The target was the transcription regulator PadR N-terminal domain-containing protein, possibly just one domain of it, with the sequence: MNGKISSDLLRGHTDTIVLKILMDGDSYGYEIYKKIIEKSEGVYELKEATLYSSFRRLEKDGNIISYWGDETLGGRRKYYKITPLGEDVYNLNKHDWEFAKKIIDKLL

The starting binder was a nanobody (VHH), numbered here sequentially along the chain: EVQLVESGGGVVQPGGSLRLSCVASRITTLSEYIAWYRQTPGNQRDWLATIARGGTATYADSVKGRFTVSRDNAKNTVYLQMNSLRPEDTALYYCRDLLLNYWGQGTLVTVSS

Predicted complex (target, then binder):
């Protein structure tokens, strides 16, 4: 209980966080990784494997799509874009989180 | 009184190095996450790095590779080693206990030729 966020507590939120970032604009994998780290001030301990599993799951479920960006230094980058379905999923998940937090706060 | 005290700031030439320290008072134990920030006049504080009690460190891109954070839990102290300093690193540097939201008063680093 030293203020460290357990992996169990973080479980199931990565997809929603990715969707939130993509609502602010299309982005690529490493940029999304960096944004999560910076927005959480390094406290959200995110493994790259977890993040890329999230991309794969979100794309399989139709919540995001991918495309190759224009040629840049070091080659082309794979960008992700949120779909209208993904926006709906984000809003539902955010409401579910807000409800769950309210209930858990009552029980603690 | 709960206080974090930064020290080690000073004036250094570009390319130089400084080591900052952040010490908690004897009545307070540093929590799991301690972070370093810096602030220039008129701007918000920028996050630089965070270190966990176990020693795992995470860095903002702007300082990765040049700055190293370390932690001595027995001494209740966190360090920021700053190498290859540039004029844009000139700022007031703060440490913060993220769980308890304690801030230090800051230590000034000036990088000028």
């Amino acid at each position: 209980m030293n203020g460290k966020i357990s992996s169990d507590l973080l479980r199931g939120h990565t997809d929603t966080i990715v969707l939130k970032i993509l609502m602010d604009g299309d982005s690529y994998g490493y940029e999304i990784y960096k944004k999560i780290i910076e927005k959480s001030e390094g406290v959200y301990e995110l493994k790259e494997a977890t993040l890329y599993s999230s991309f794969r799951r979100l794309e399989k479920d139709g919540n995001i799509i991918s495309y190759w960006g224009d040629e840049t230094l070091g080659g082309r980058r794979k960008y992700y874009k949120i779909t209208p379905l993904g926006e709906d999923v984000y809003n539902l998940n955010k409401h579910d989180w807000e409800f769950a937090k309210k209930i858990i706060d009552k029980l603690l | 009184e709960v206080q974090l005290v930064e020290s080690g700031g000073g004036v250094v030439q570009p390319g130089g190095s400084l080591r900052l320290s952040c010490v908690a008072s004897r009545i307070t134990t540093l929590s799991e996450y301690i972070a370093w920030y810096r602030q220039t006049p008129g701007n918000q504080r920028d996050w630089l790095a965070t270190i966990a009690r176990g020693g795992t460190a995470t860095y903002a891109d702007s300082v990765k590779g040049r700055f190293t954070v370390s932690r001595d839990n027995a001494k209740n102290t966190v360090y920021l080693q700053m190498n290859s300093l540039r004029p844009e690193d000139t700022a007031l540097y703060y440490c913060r206990d993220l769980l308890l939201n304690y801030w230090g008063q800051g230590t000034l680093v000036t990088v000028s030729s």

The site combined a target helix bearing K34, I37 and E38, the loop from E41 to E45, and the N-terminal residues N2, G3 and K4. Target E41 formed a salt bridge with binder R96 and a hydrogen bond with binder Y37, while its backbone hydrogen-bonded to binder W47 and T50. The nanobody's CDR1 and CDR3 loops covered the N-terminal segment.

All structures and outcomes were computed, and none was confirmed by experiment. Each design was compared with its parent, the best design up to that point.

The first edit was L99Y in CDR3, where the leucine rested against target G3. The modelled interface improved, and the edit was kept. The tyrosine touched the same glycine, so the contacts did not explain the gain, though a flat ring may cover exposed backbone better than a branched side chain does.

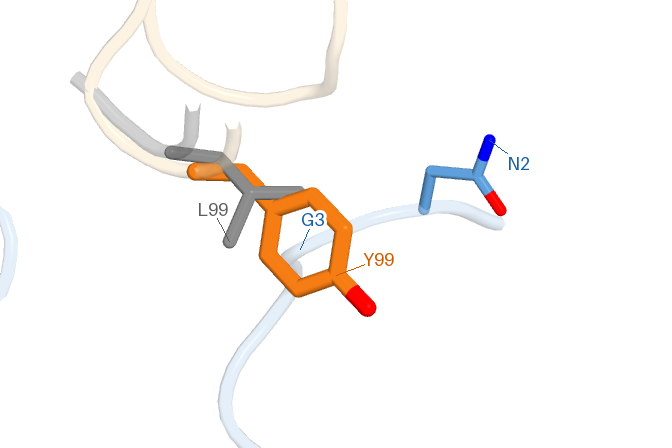
L99Y near target N2 and G3, with the old side chain in gray, the new one in orange and target residues in blue. Here and below, any dashes link polar atoms that lie close in one sampled model; the text goes by what most predictions agree on, which may be fewer bonds.

T50K placed a lysine in CDR2, where the threonine had hydrogen-bonded to the backbone of target E41. Predicted affinity was far lower, and T50 stayed. The variant could not be placed reliably on the target. Although the site was acidic, a long lysine probably could not reproduce the close fit of a short hydroxyl side chain.

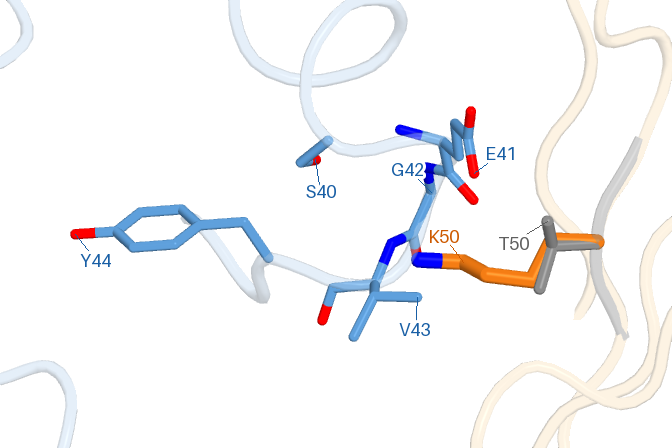
T50K laid onto the parent's pose, beside target residues S40 to Y44.

In CDR1, Y33E exchanged a ring that lay against target G3 and V43 for a carboxylate. The calculation strongly disfavored the edit, and it was dropped. No dependable binding geometry emerged. Lost ring packing and added negative charge near target E45 were both plausible causes.

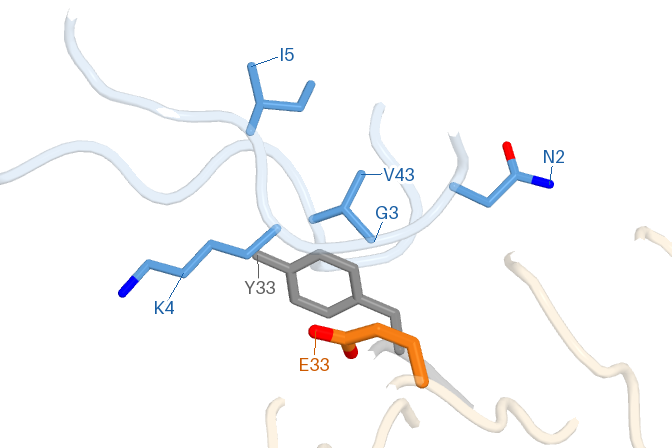
Y33E with target N2, G3, K4, I5 and V43.

E32D shortened the neighboring binder residue, which touched target G3 and K4 and shared a backbone-to-backbone hydrogen bond with N2. This was expected to hurt, so the parent was retained. The variant's placement was uncertain, but with the charge conserved, the cost may have come from aspartate's shorter reach or different backbone preferences.

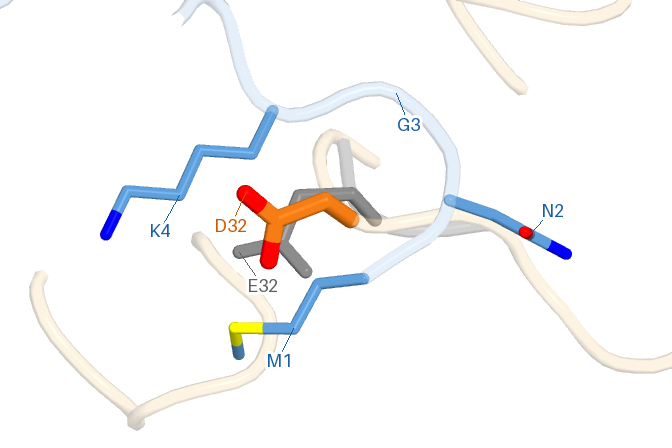
E32D beside target residues M1 to K4.

L98Y altered a CDR3 leucine that only grazed target E41 and V43. Predicted affinity was higher, and this design became the parent. Y98 packed against both residues and hydrogen-bonded to E41, suggesting that it filled a loose spot while giving the glutamate another polar partner. Elsewhere, binder Y33 gained packing and a hydrogen bond with target E45, binder E32 came near that same acid, and binder W47 and T58 lost contact with target G42.

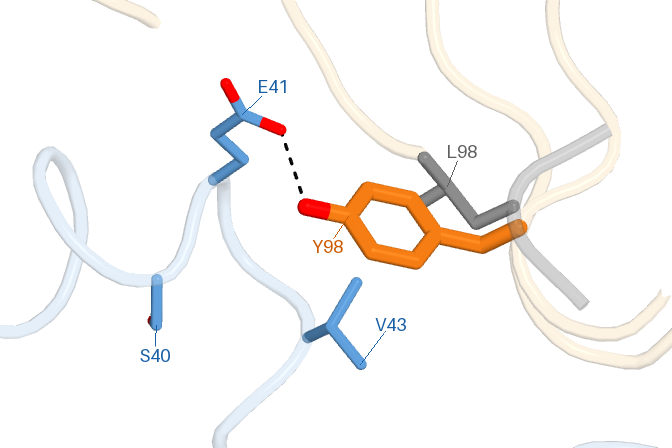
L98Y with target S40, E41 and V43.

E32Y replaced the binder glutamate that now lay near the like charge of target E45 while contacting N2, G3 and K4. Predicted affinity was about the same, and the edit was not adopted. The tyrosine preserved the N-terminal contacts and added target M1, while binder W47 regained target G42. Neither the added packing nor the removal of the charge translated into a clear benefit.

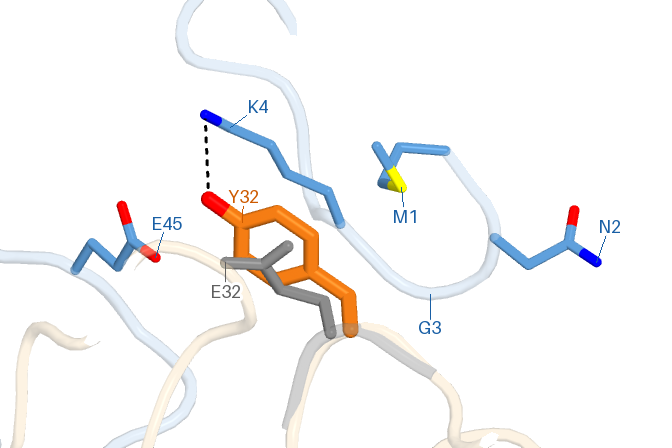
E32Y with target residues M1 to K4 and E45.

Y33I put a branched aliphatic residue in place of the tyrosine that touched target G3, V43 and E45 and hydrogen-bonded to E45. The modelled interface deteriorated sharply, and Y33 remained. There was no trustworthy complex to inspect, but hydrophobicity alone seemed insufficient here, as isoleucine lacked both the ring and the hydroxyl.

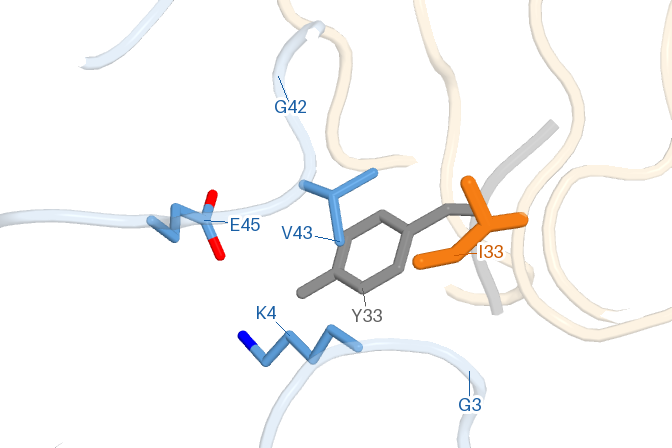
Y33I among target G3, K4, G42, V43 and E45.

One design introduced three acids, R53E, T58D and Y98D. In the parent, R53 touched target M1, T58 touched I37, and Y98 engaged E41 and V43. Predicted affinity was much lower, and the set was discarded. The binder found no well-defined position. Repulsion from the target's glutamates was a reasonable explanation, though no single edit could be blamed.

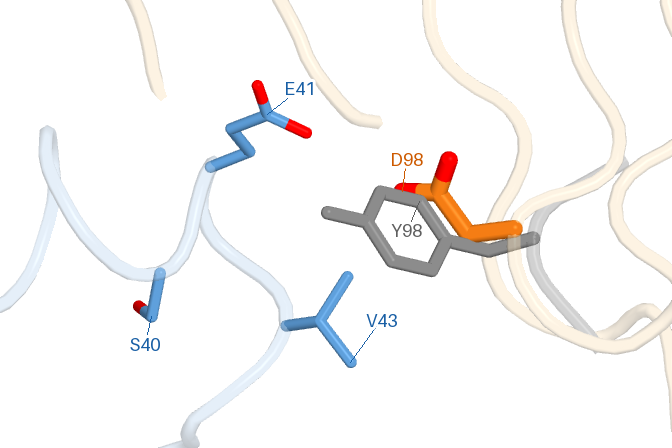
Y98D superimposed on the parent's pose, near target S40, E41 and V43.

S31R and Y33M together changed a CDR1 serine that touched target N2 and the tyrosine spanning G3, V43 and E45. The pair was expected to hurt greatly and was not kept. The model gave no reliable arrangement. Loss of the ring at position 33 fitted the earlier results, but the bulky arginine might also have contributed.

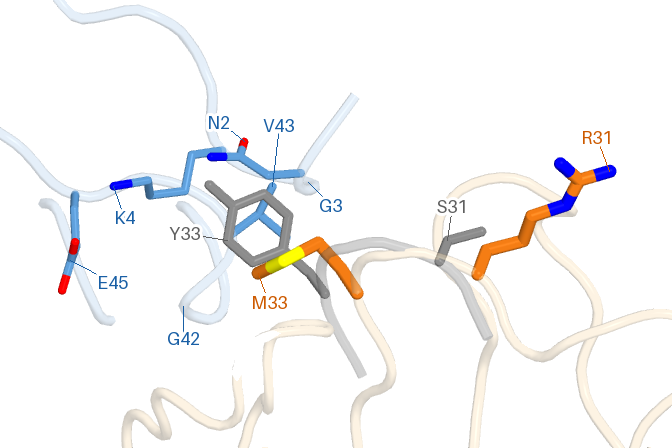
Y33M and S31R with target N2 to K4, G42, V43 and E45.

Y33M was also combined with T58E and Y99D. Besides the contacts of Y33, this involved those of T58 with target I37 and of Y99, now lying against both N2 and G3. The calculation heavily disfavored the design, leaving the parent in place. Its contacts could not be assigned with confidence. Removing two rings while adding two acids probably cost packing and brought repulsion.

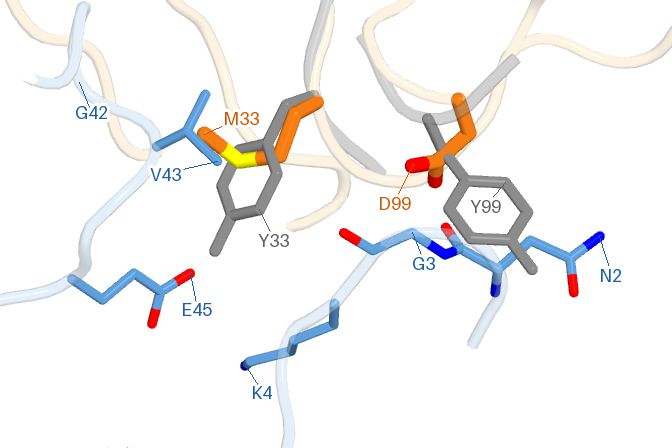
Y33M and Y99D laid onto the parent's pose, with target N2 to K4, G42, V43 and E45.

Y99L restored the original leucine in place of the ring lying on target N2 and G3. Predicted affinity was lower, so Y99 was retained. The leucine touched target M1 and G3, binder E32 lost its contact with G3, and binder Y33, T58 and D61 picked up packing elsewhere. The result agreed with the first design and supported a preference for a ring over this stretch of backbone.

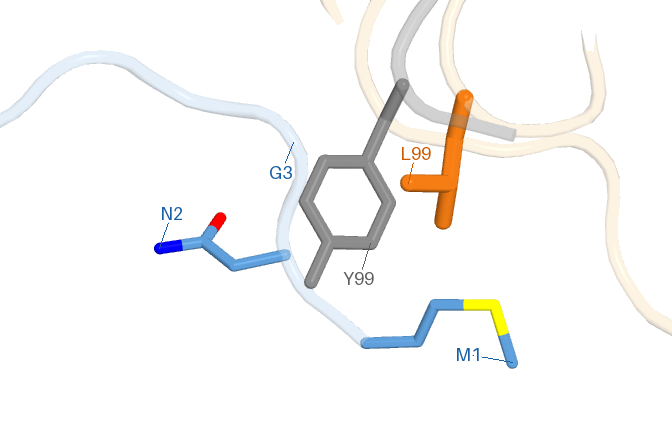
Y99L beside target M1, N2 and G3.

E32Y, Y33F and A52N were then made together. E32 lay along the target's N-terminus and near E45, Y33 hydrogen-bonded to E45, and A52 in CDR2 had no consistent partner. The modelled interface improved, and all three edits were carried forward. Y32 packed against target M1, G3, K4 and E45 and kept the backbone bond to N2. F33 still touched V43 and E45, while hydrogen bonds to E45 now came from Y32 and N52. The new donors may have more than replaced the lost hydroxyl, but the credit belonged to the combination, particularly as E32Y alone had been neutral.

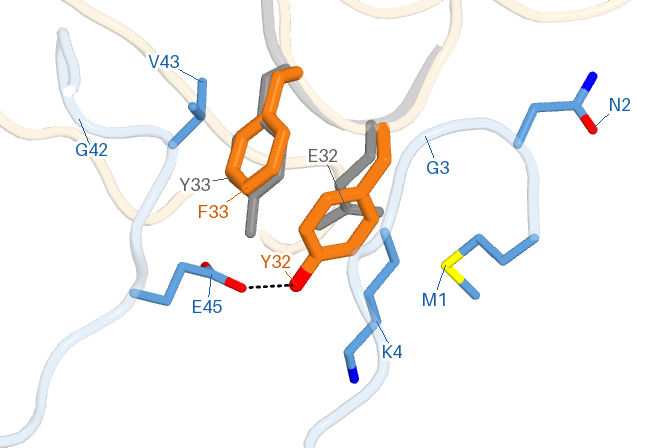
E32Y and Y33F with target M1 to K4, G42, V43 and E45.

T50V, R53Y and T58S all fell in CDR2. T50 bonded to the backbone of target E41 and touched G42, R53 brushed M1 and N2, and T58 met I37. Predicted affinity was far lower, and none of the edits was kept. No convincing complex was obtained. Valine resembles threonine in shape but lacks its hydroxyl, so a lost hydrogen bond was a likely factor, as with T50K, although the other edits could not be excluded.

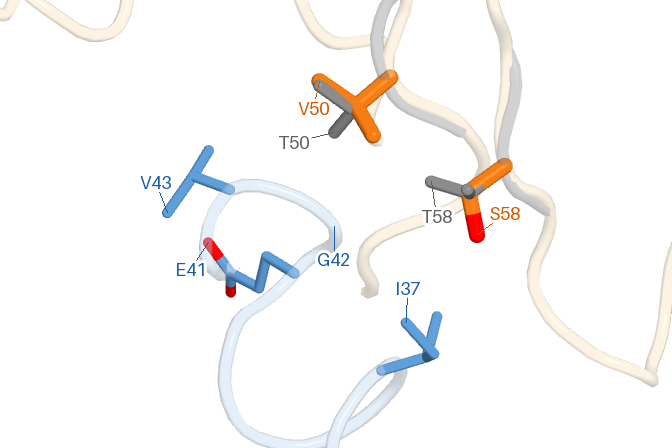
T50V and T58S overlaid on the parent's pose, with target I37, E41, G42 and V43.

S31T, Y32S and Y98N changed the serine beside target N2 and the tyrosines that hydrogen-bonded to target E45 and E41, respectively. The modelled interface deteriorated severely, and the parent stood. The variant's position was unresolved. Serine and asparagine can form hydrogen bonds, but they probably lacked the reach and packing surface of the rings.

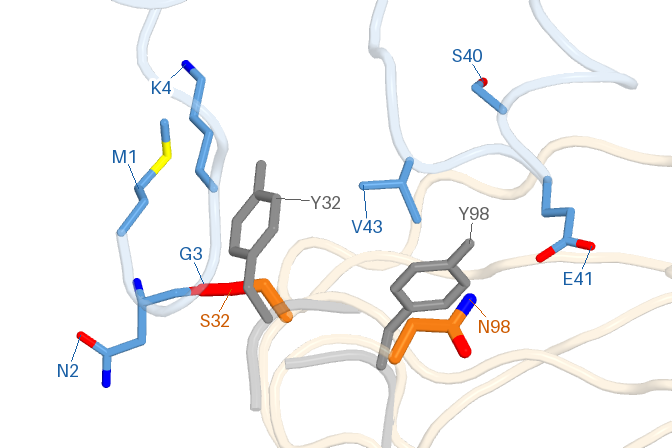
Y32S and Y98N with target M1 to K4, S40, E41 and V43.

S31T was next paired with T58V, at binder positions touching target N2 and I37, respectively. The calculation favored this design, which became the parent. Both new residues kept the same partners. Valine may have suited the nonpolar I37 better, and threonine offered an extra methyl group near N2, but the two effects were not separated.

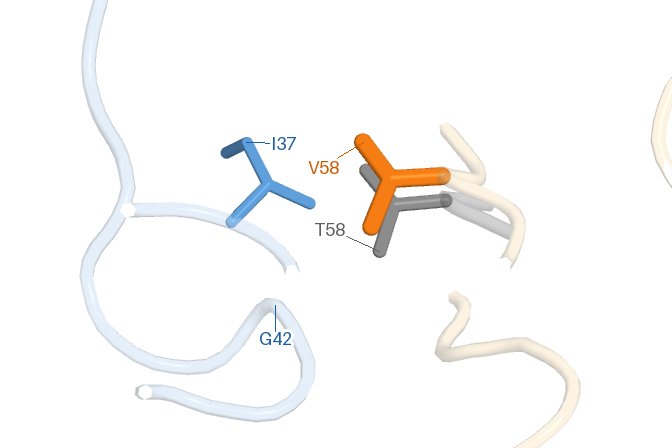
T58V beside target I37 and G42.

R53I and Y98L replaced the arginine resting on target M1 and the tyrosine engaging E41 and V43. The pair was expected to hurt substantially and was rejected. Both new side chains made only glancing contact, the hydrogen bond from position 98 vanished, and binder Y32 lost its packing against target E45. The earlier gain from L98Y suggested that reversing it explained at least part of the loss.

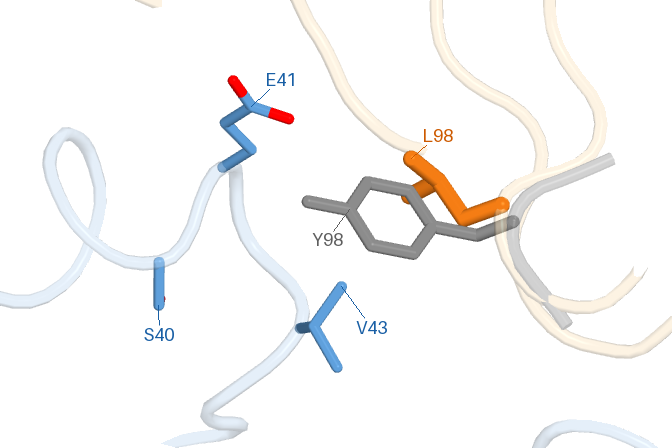
Y98L with target S40, E41 and V43.

T28V in CDR1 and N101D in CDR3 altered residues with no persistent contact with the target. The modelled interface was essentially unchanged, and the parent was kept. Neither replacement engaged the target, which probably explained the indifference.

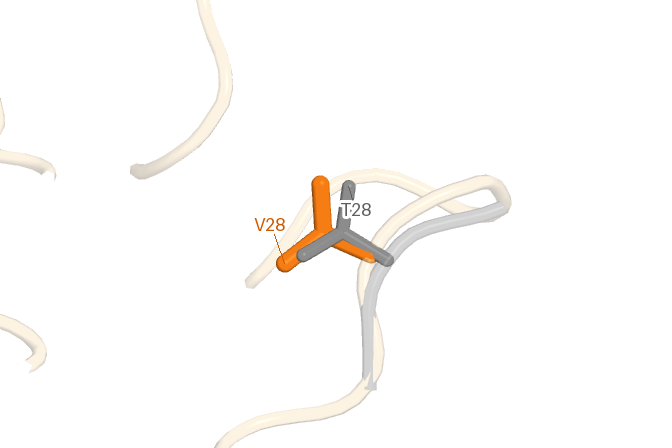
T28V, with no target residue close enough to be drawn.

V58W and R96H changed the valine on target I37 and the CDR3 arginine that formed the salt bridge with E41. Predicted affinity was lower, and the edits were set aside. W58 reached target G42 and E45 as well as I37, but H96 made no lasting contact and binder Y98 lost its packing against E41. Weaker engagement of E41 probably outweighed anything the larger ring added, though the tryptophan might have carried its own cost.

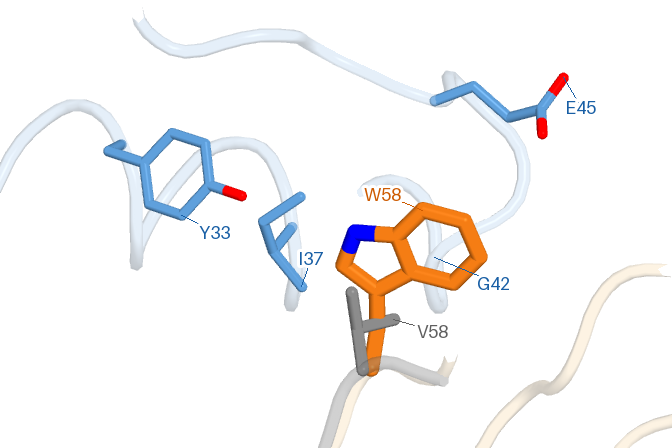
V58W with the target's Y33, I37, G42 and E45.

The best design overall carried S31T, E32Y, Y33F, A52N, T58V, L98Y and L99Y. Its predicted affinity was far higher than that of the starting nanobody, and its interface was modelled with moderate confidence.

Its sequence was: EVQLVESGGGVVQPGGSLRLSCVASRITTLTYFIAWYRQTPGNQRDWLATINRGGTAVYADSVKGRFTVSRDNAKNTVYLQMNSLRPEDTALYYCRDYYLNYWGQGTLVTVSS

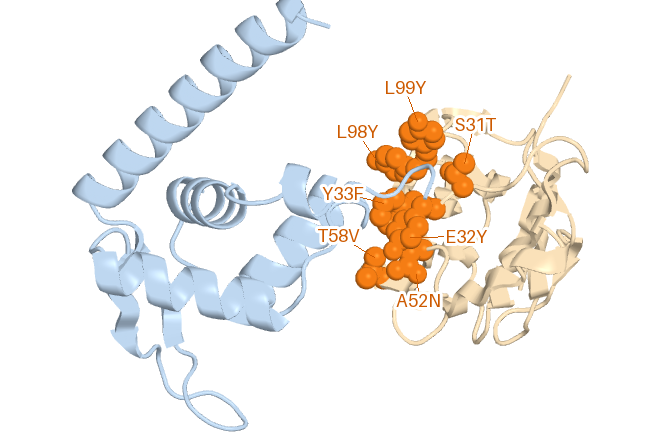
The final complex, with the target in pale blue, the binder in pale orange and side chains that differ from the start as orange spheres.

The predictions favored a binder that surrounded two target glutamates with polar partners. Target E41 was held by binder R96, Y37 and Y98, with W47 and the small hydroxyl residue T50 at its backbone. Target E45 was met by the donors Y32 and N52. Aromatic packing accompanied these bonds, with tyrosines at binder positions 32 and 99 covering the target's N-terminus and rings at 33 and 98 lying against V43. Phenylalanine served at 33 when other residues supplied the bonds to E45. At the margins, binder T31 beside target N2 and V58 against I37 were favored as a pair.

The calculation disfavored every design that removed the ring at binder position 33, replaced T50 or R96, or gave up Y98 or Y99, although several of these changes were tested only alongside others. Designs that added acids at contact positions also fared poorly, so the predictions argued against bringing more negative charge to this glutamate-rich site.